Student: This site sets oily side chains, which want to be covered, beside acidic and basic ones, which want polar or charged partners. How can one small binding face satisfy both? Here are the two starting sequences.
Target: MKKIIMGMDVSKQSVDVCVIFGDDILLEKQISNTISCIESFLQSFLKKHSFSVSDVLVCAEYTGKYTYPLCPSCRKVGVDLWLEPLRY
Starting nanobody: EVQLVESGGGLVQPGGSLRLSCTTSTSLSSLNALGWYRQAPGKQRELVASILGKNGTFYADSMKGRFTISRDNARNTVFLEMNNLTTEDTAVYYCNAIRESPSDDDDDYWGQGTQVTVSS

Co-folded model of the target and the binder:
Amino acid sequence: MKKIIMGMDVSKQSVDVCVIFGDDILLEKQISNTISCIESFLQSFLKKHSFSVSDVLVCAEYTGKYTYPLCPSCRKVGVDLWLEPLRY
Amino acid sequence: EVQLVESGGGLVQPGGSLRLSCTTSTSLSSLNALGWYRQAPGKQRELVASILGKNGTFYADSMKGRFTISRDNARNTVFLEMNNLTTEDTAVYYCNAIRESPSDDDDDYWGQGTQVTVSS
Repeated sequence: MKKIIMGMDVSKQSVDVCVIFGDDILLEKQISNTISCIESFLQSFLKKHSFSVSDVLVCAEYTGKYTYPLCPSCRKVGVDLWLEPLRY
Repeated sequence: EVQLVESGGGLVQPGGSLRLSCTTSTSLSSLNALGWYRQAPGKQRELVASILGKNGTFYADSMKGRFTISRDNARNTVFLEMNNLTTEDTAVYYCNAIRESPSDDDDDYWGQGTQVTVSS
């Protein structure tokens, strides 16, 4: 079971991040929607809180091109990514 | 700025117990994470335990079952109860706090540390 769930609400230029540990919101932050900013956020979070990549699941709705930086960022850092299909 | 002051360290015999305290200069509820780390001579600093968000606790695997992290919000104090201590627990213990900002870089605060020595 994943200890950390990161919900990411992706827009054209930004990502709104909500990090959940158990039943608690640990932090909420807005970052730039680029590979480098998402990578830096993930790496800094893991180091600061002493979690491993296997502890984290990133969740976001698939929104086409705006979600394109998220997959390579998660792959490079090594965290699991779940892209929810949009409901019609 | 958040100030952290540790206390409760000292000399204890193997099998003994200690409780460490860390008093913060701000409300604990304003902090995203609170934790205890330790550093033995010649080793890297390692996580002992943390409180994440309001109630989530996380322990390093090697500490599980012997150490308990807790907090008293009214006194702005975080505790580490250590039981069944061995000489391998000898280290400087550091209190840590993290305050995350929605738009800015988060702040990472450390105390000066309190020495715990386990010796027969």

Tutor: The target is a transposase IS111A/IS1328/IS1533 N-terminal domain-containing protein from a termite gut metagenome, and the chain shown may be only one domain of it. The binder is a nanobody, numbered straight along its chain rather than by an antibody scheme. Both the structures and the verdicts here are computed, not measured: each round is judged by how a structure prediction model rates the interface.

In the starting model, the binder's CDR2 covers the oily part, with Leu52 and Phe58 against the target's Phe21 and Phe51. The backbones of Asn55 and Gly56 hydrogen-bond to the target's Asp24. In CDR1, the Asn32 side chain hydrogen-bonds to the backbone of the target's Leu26. CDR3 handles the basic part: Ile98 rests on the target's Lys48 and His49, Glu100 on its Leu27, and Asp106 forms a salt bridge with its Lys48. This design is the first reference.

Student: The first round combines Phe58Trp in CDR2 with Ile98Ser/Ser101Asp in CDR3. How does it do?

Tutor: The modelled interface deteriorates sharply, so the reference stays. Phe58 was covering the target's Lys3, Phe21 and Phe51, Ile98 its Lys48 and His49, while Ser101 only grazed its Lys29. The variant has no trustworthy pose, so its new contacts can't be read. Swapping oily Ile98 for small, polar serine probably gives up some packing, but the three mutations can't be separated.

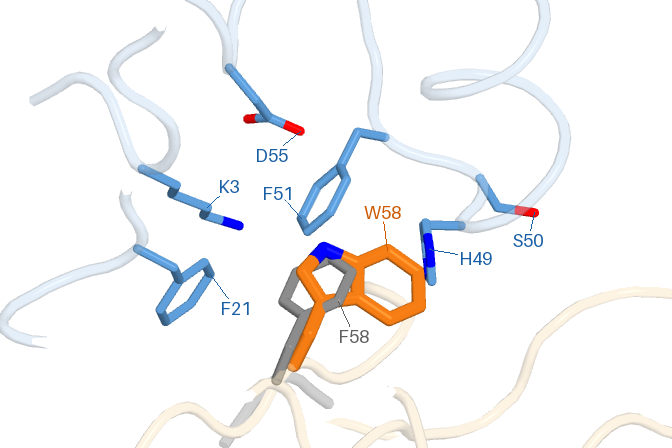
Close-up of Phe58Trp near the target's Phe21, Phe51 and Lys3, with the old side chain gray, the new one orange and the target's residues blue. Dashes in these pictures mark polar contacts in a single prediction; the text goes by what most predictions agree on, which may be fewer bonds.

Student: Next come Ser103Arg/Asp108Glu, both in CDR3. One brings in a positive charge; the other keeps its negative charge but lengthens the side chain.

Tutor: The modelled interface improves, and this pair becomes the new reference. Neither original residue had a lasting contact with the target, and Arg103 still has none. Glu108, however, now lies against the target's Lys48, perhaps because it is longer than aspartate and still acidic. Ile98 loses its packing on the target's His49 in exchange. The gain belongs to the pair, since neither mutation is tested alone.

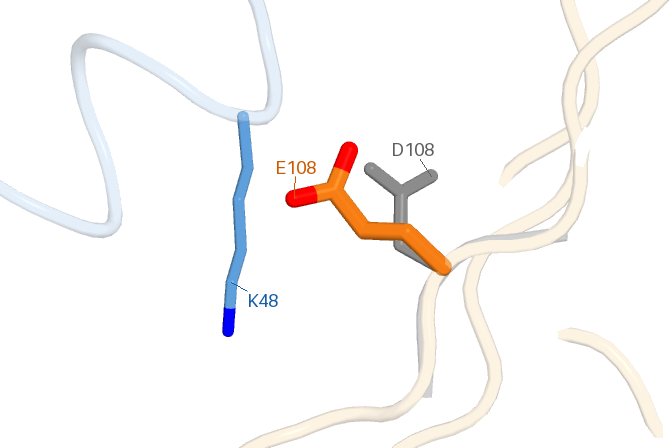
Close-up of Asp108Glu beside the target's Lys48.

Student: Asp104Tyr is a single mutation in CDR3, trading an acid for a large aromatic ring. What changes?

Tutor: Practically nothing: the modelled interface neither improves nor deteriorates, and the reference is kept. Before and after, residue 104 makes the same hydrogen bond to the target's Lys29 through its backbone. That bond doesn't depend on the side chain, which likely explains the tie.

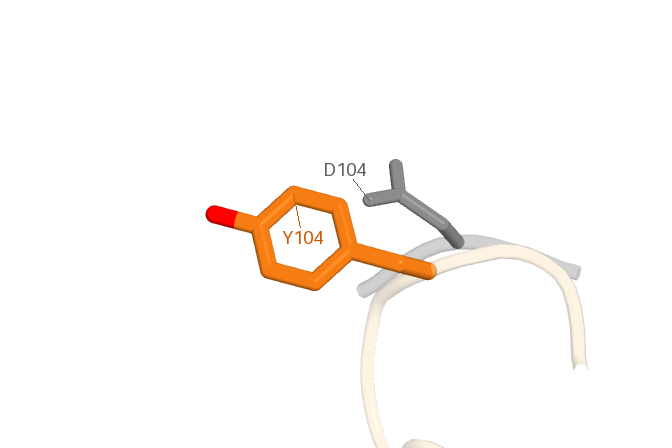
Close-up of Asp104Tyr, where no target residue is close enough to be drawn.

Student: Then Lys54His/Phe58Val in CDR2 are joined by Asp105Tyr in CDR3.

Tutor: The modelled interface deteriorates by a wide margin, and the reference holds. Phe58 had been covering the target's Lys3, Phe21 and Phe51, Lys54 had only a glancing touch on its Asp24, and Asp105 had no stable partner. The variant's pose is too uncertain to show what replaces them. Valine offers less surface than phenylalanine, a possible cost, though the other two mutations may matter as much.

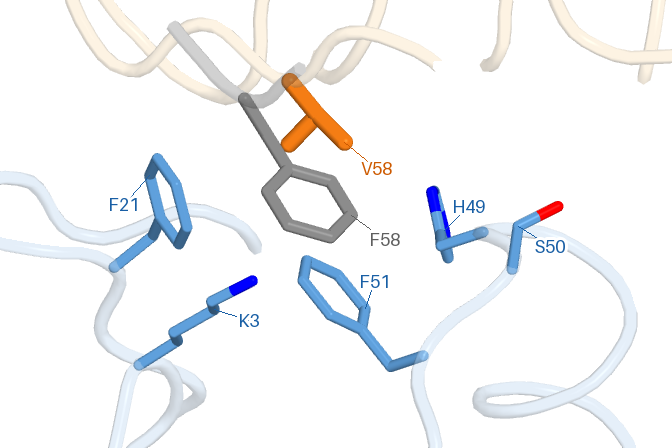
Close-up of Phe58Val near the target's Phe21, Phe51 and Lys3.

Student: What about Leu52Ile in CDR2 with Ser101Leu in CDR3? The first only reshapes an oily side chain; the second makes a polar one oily and larger.

Tutor: For this pair the modelled interface deteriorates, though not drastically, and the reference is unchanged. Leu52 was packed against the target's Phe21, Leu26 and Phe51, and the backbone of Ser101 was hydrogen-bonded to its Lys29. Neither contact can be followed into the variant, whose placement isn't reliable. The added bulk at 101 may be the problem, but this round can't tell the two mutations apart.

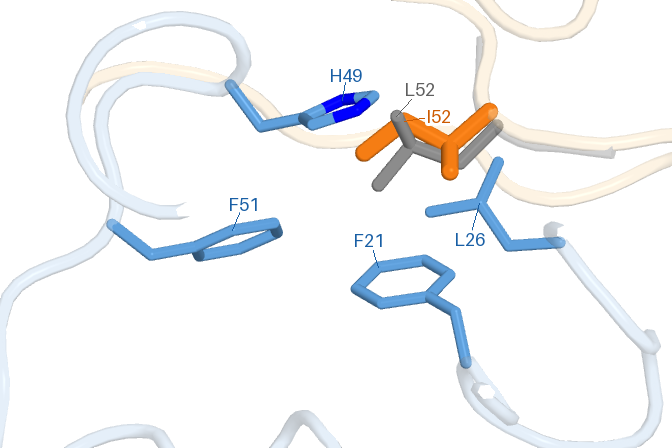
Close-up of Leu52Ile near the target's Phe21, Leu26 and Phe51.

Student: Residue 52 changes again, now as Leu52Phe/Lys54Arg, both in CDR2.

Tutor: A steep loss: the modelled interface deteriorates, and the reference remains. Leu52 starts from the same three oily target residues, and Lys54 from its light touch on the target's Asp24. Since arginine keeps the positive charge, the larger ring at 52 is the more obvious suspect. That is only a guess, because the model gives no dependable pose and the mutations come together.

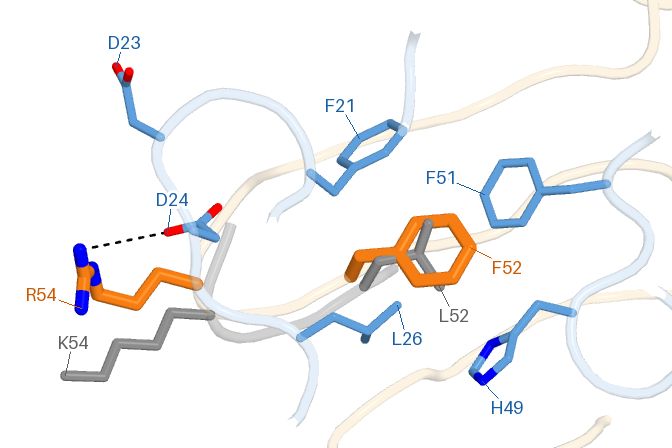
Close-up of Leu52Phe/Lys54Arg near the target's Phe21, Asp24, Leu26 and Phe51.

Student: The next combination is Gly53Val in CDR2 with Ile98Leu/Asp106Tyr in CDR3.

Tutor: Here too the modelled interface deteriorates heavily, leaving the reference in place. In the reference, Asp106 forms salt bridges with the target's Lys29 and Lys48, Ile98 packs on that same Lys48, and Gly53 just brushes Ile25 and Leu26. Tyrosine has no negative charge to offer the two lysines, a likely cost. With no firm pose, the shares of the other mutations stay unknown.

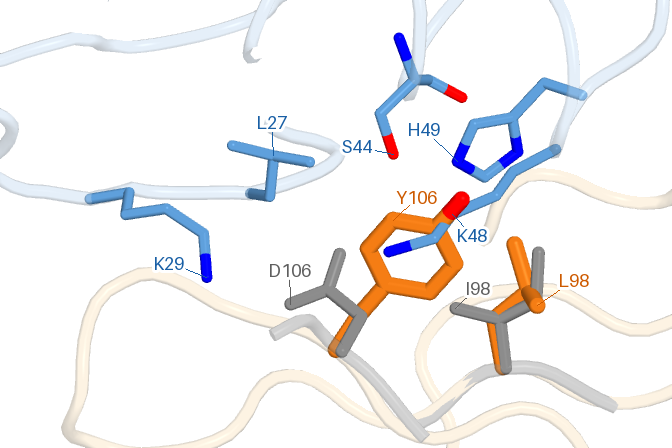
Close-up of Ile98Leu/Asp106Tyr, laid onto the earlier design's pose, near the target's Lys29, Lys48 and His49.

Student: Now Ala33Pro in CDR1 and Glu100Tyr in CDR3. Proline is rigid, and tyrosine swaps a charge for an aromatic ring.

Tutor: The modelled interface deteriorates, so the reference carries on. This pose can be read, and it shows a trade. Pro33 packs on the target's His49, which Ala33 scarcely met, and Tyr100 packs on Leu27 and His49 and hydrogen-bonds to the latter. But Glu100's contacts with the target's Glu28 disappear, as do Tyr37's hydrogen bond to its Ser50 and the packing of Asp106 and Glu108 on its Lys48. Losing an acid near the lysines may hurt, though the pair can't be split.

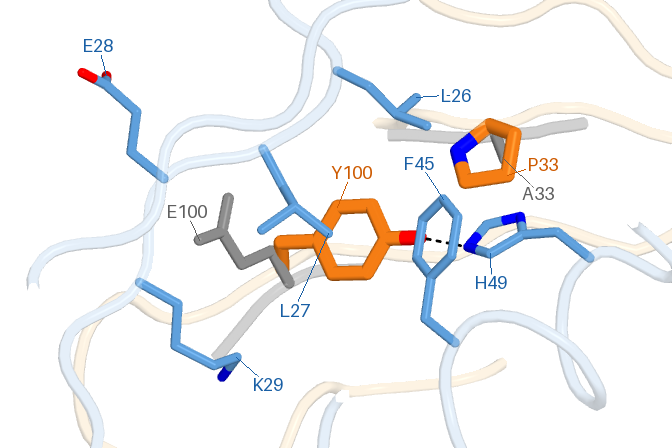
Close-up of Ala33Pro/Glu100Tyr near the target's Leu27, Glu28 and His49.

Student: Asn32Pro in CDR1 is tried alone. What does it do?

Tutor: It makes the modelled interface deteriorate, and the reference stands. The Asn32 side chain hydrogen-bonds to the backbone of the target's Leu26; proline's side chain can't form such a bond and only skims that residue. Elsewhere, Asp106 gives up its salt bridge with the target's Lys48 while Asp105 gains one, and Ile98 regains its packing on His49. Those gains evidently don't make up for the loss. As a single mutation, this one is responsible for the result.

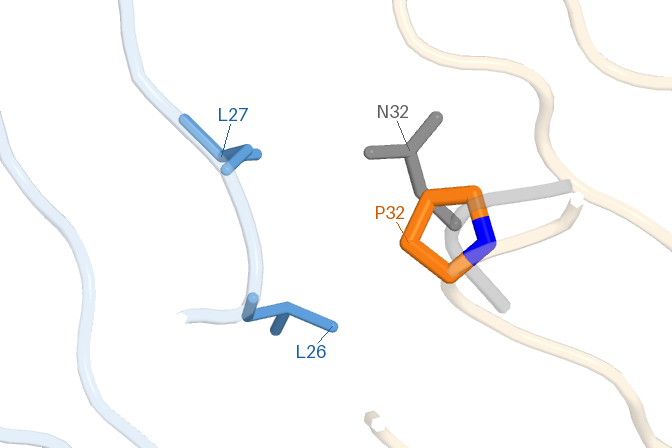
Close-up of Asn32Pro near the target's Leu26 and Leu27.

Student: Next are Gly53Tyr/Asn55Lys in CDR2 and Glu100Arg in CDR3, which reverses a charge.

Tutor: The modelled interface deteriorates severely, and the reference is retained. Asn55 had a backbone hydrogen bond to the target's Asp24, and Glu100 packed on Leu27 and Glu28 while its side chain hydrogen-bonded to the latter's backbone. The variant's pose is too unsure to trace them. Arginine at 100 puts a positive charge in a region rich in target lysines, so repulsion may contribute, alongside whatever the CDR2 mutations do.

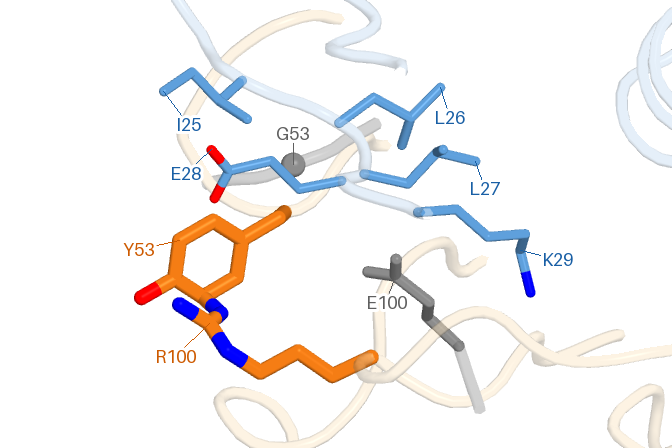
Close-up of Gly53Tyr/Glu100Arg, laid onto the earlier design's pose, near the target's Leu26, Leu27 and Glu28.

Student: Gly56Asn in CDR2 is paired with Glu100Lys in CDR3. Does a different basic residue at 100 behave differently?

Tutor: Not in this pairing: the modelled interface deteriorates greatly again, with no change of reference. Gly56 had a backbone hydrogen bond to the target's Asp24, and Glu100 had the contacts just described. Neither can be located with confidence afterwards. The charge reversal at 100 is again a reasonable suspect, but Gly56Asn could be responsible too.

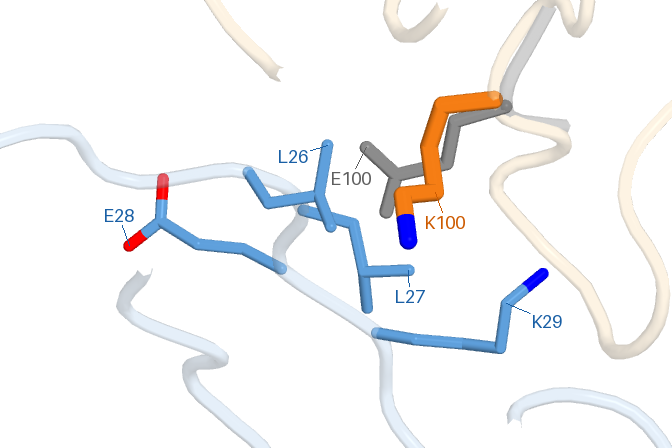
Close-up of Glu100Lys, laid onto the earlier design's pose, near the target's Leu27, Glu28 and Lys29.

Student: Asp106Val, alone in CDR3, replaces an acid with an oily side chain.

Tutor: The modelled interface deteriorates, and the reference is not replaced. Val106 still packs on the target's Lys48, but the salt bridges with Lys29 and Lys48 are gone, and so is Ser101's backbone hydrogen bond to Lys29. Valine has no charge to pair with a lysine, which probably accounts for the drop. No other mutation clouds this result.

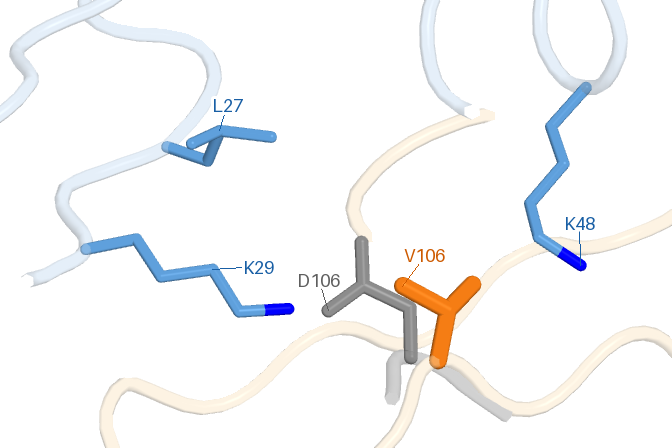
Close-up of Asp106Val near the target's Lys29 and Lys48.

Student: Pro102Tyr is another single CDR3 mutation, from a compact ring to a large aromatic one with a hydroxyl.

Tutor: With it the modelled interface improves, and the reference now carries Tyr102. Pro102 had no stable contact. Tyr102 packs on the target's Glu28, Lys29 and Gln30, hydrogen-bonds to Asp16, and pairs backbone to backbone with Gln30. Arg103 also gains a hydrogen bond to Gln30, while Asp106 loses its packing on Lys48. Tyrosine's larger, partly polar surface likely suits this mixed strand.

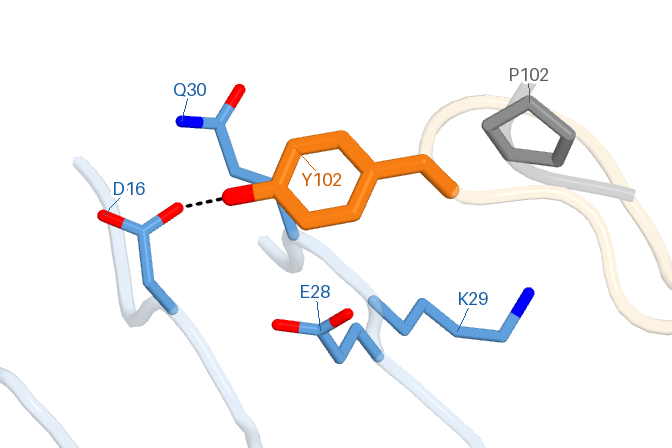
Close-up of Pro102Tyr near the target's Asp16, Glu28, Lys29 and Gln30.

Student: Ser101Ile then tests the neighbouring CDR3 position by itself.

Tutor: The modelled interface deteriorates badly, and the Tyr102 design stays as the reference. Ser101 had been hydrogen-bonded through its backbone to the target's Lys29. No reliable pose shows whether that survives. Isoleucine is far bulkier than serine, so crowding is a fair inference.

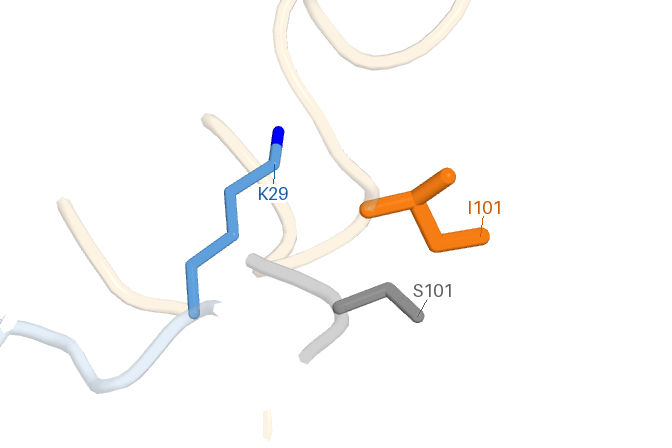
Close-up of Ser101Ile near the target's Lys29.

Student: Phe58Asn in CDR2 comes with Ser101Gly in CDR3. Both make the side chain smaller.

Tutor: The modelled interface improves, and both mutations enter the reference. Asn58 still packs on the target's Phe21 and Phe51 but drops Lys3, and Gly101 keeps the backbone hydrogen bond to Lys29. Meanwhile Ile98 packs on His49, Glu100 forms a salt bridge with Lys48, and Arg103 packs on Gln30. The absence of a side chain at 101 may ease the fit, but the credit is shared.

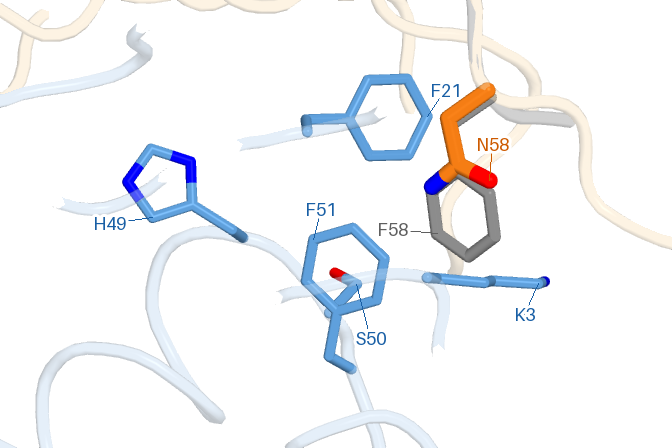
Close-up of Phe58Asn near the target's Phe21, Phe51 and Lys3.

Student: Leu52Ala/Gly53Arg/Gly56Thr rework CDR2 together. What is the verdict?

Tutor: The modelled interface improves, and the trio is adopted. Ala52 keeps the target's Phe21 and meets Asp24, but gives up Leu26 and Phe51. Arg53 and Lys54 make backbone hydrogen bonds to Asp24. Thr56 keeps its own and adds side-chain hydrogen bonds to Asp24 and to the backbone of Phe21. Asn58 now hydrogen-bonds to Lys3, while Asp104 loses its backbone bond to Lys29. Threonine's small, polar side chain probably helps beside an acid, though no mutation here is isolated.

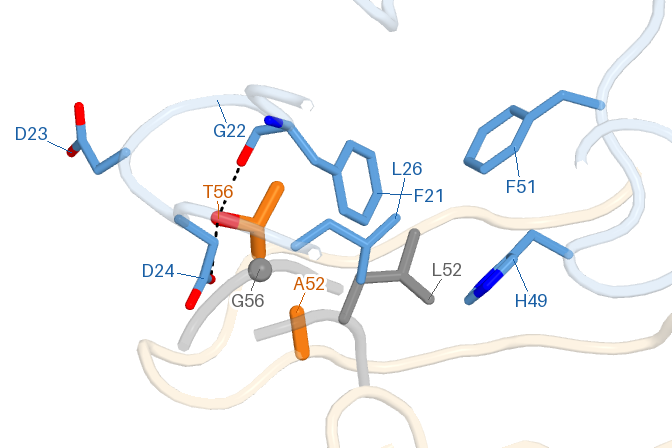
Close-up of Leu52Ala/Gly56Thr near the target's Phe21, Asp24, Leu26 and Phe51.

Student: So which design ends up best overall?

Tutor: This last one. Its interface is modelled with confidence and is far better than the starting one by the same computed ranking.
Best design: EVQLVESGGGLVQPGGSLRLSCTTSTSLSSLNALGWYRQAPGKQRELVASIARKNTTNYADSMKGRFTISRDNARNTVFLEMNNLTTEDTAVYYCNAIREGYRDDDDEYWGQGTQVTVSS

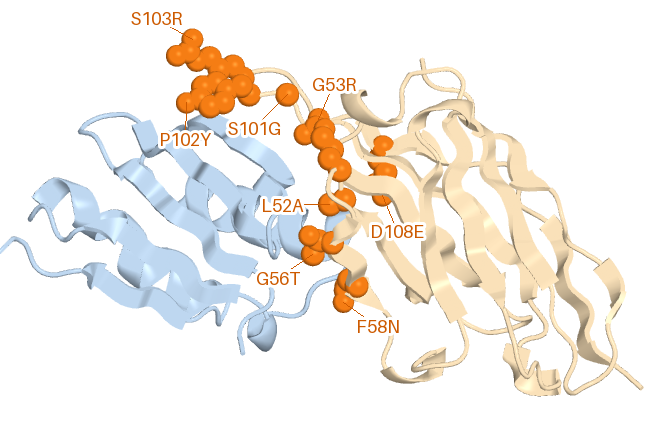
The whole final complex, with the target pale blue, the binder pale orange, and the side chains that differ from the start shown as orange spheres.

Student: What, then, does this target want from a binder?

Tutor: The clearest lessons come from single mutations. The predictions favor an acid at 106 to pair with the target's Lys29 and Lys48, asparagine at 32 to reach the backbone of Leu26, and tyrosine at 102 to cover the strand from Glu28 to Gln30. They disfavor isoleucine at 101; the larger aspartate and leucine also sit in losing combinations there, and glycine in a winning one, so small looks best. Position 104 tolerates tyrosine.

The rest is less certain, because those mutations always come in groups. Glutamate at 100 looks worth keeping near the lysines, since tyrosine, arginine and lysine all appear in losing sets. So does isoleucine at 98, where serine and leucine do too. In CDR2, the predictions favor alanine at 52, threonine at 56 and asparagine at 58 as parts of winning sets, while isoleucine or phenylalanine at 52, and tryptophan or valine at 58, appear only in losing ones. Around Asp24, they favor backbone hydrogen bonds with a small polar side chain at 56. Overall, the modelled site seems to reward acids facing its lysines and modest, partly polar CDR2 side chains beside its oily patch, and what to avoid is bulk at 101 and the loss of the acid at 106.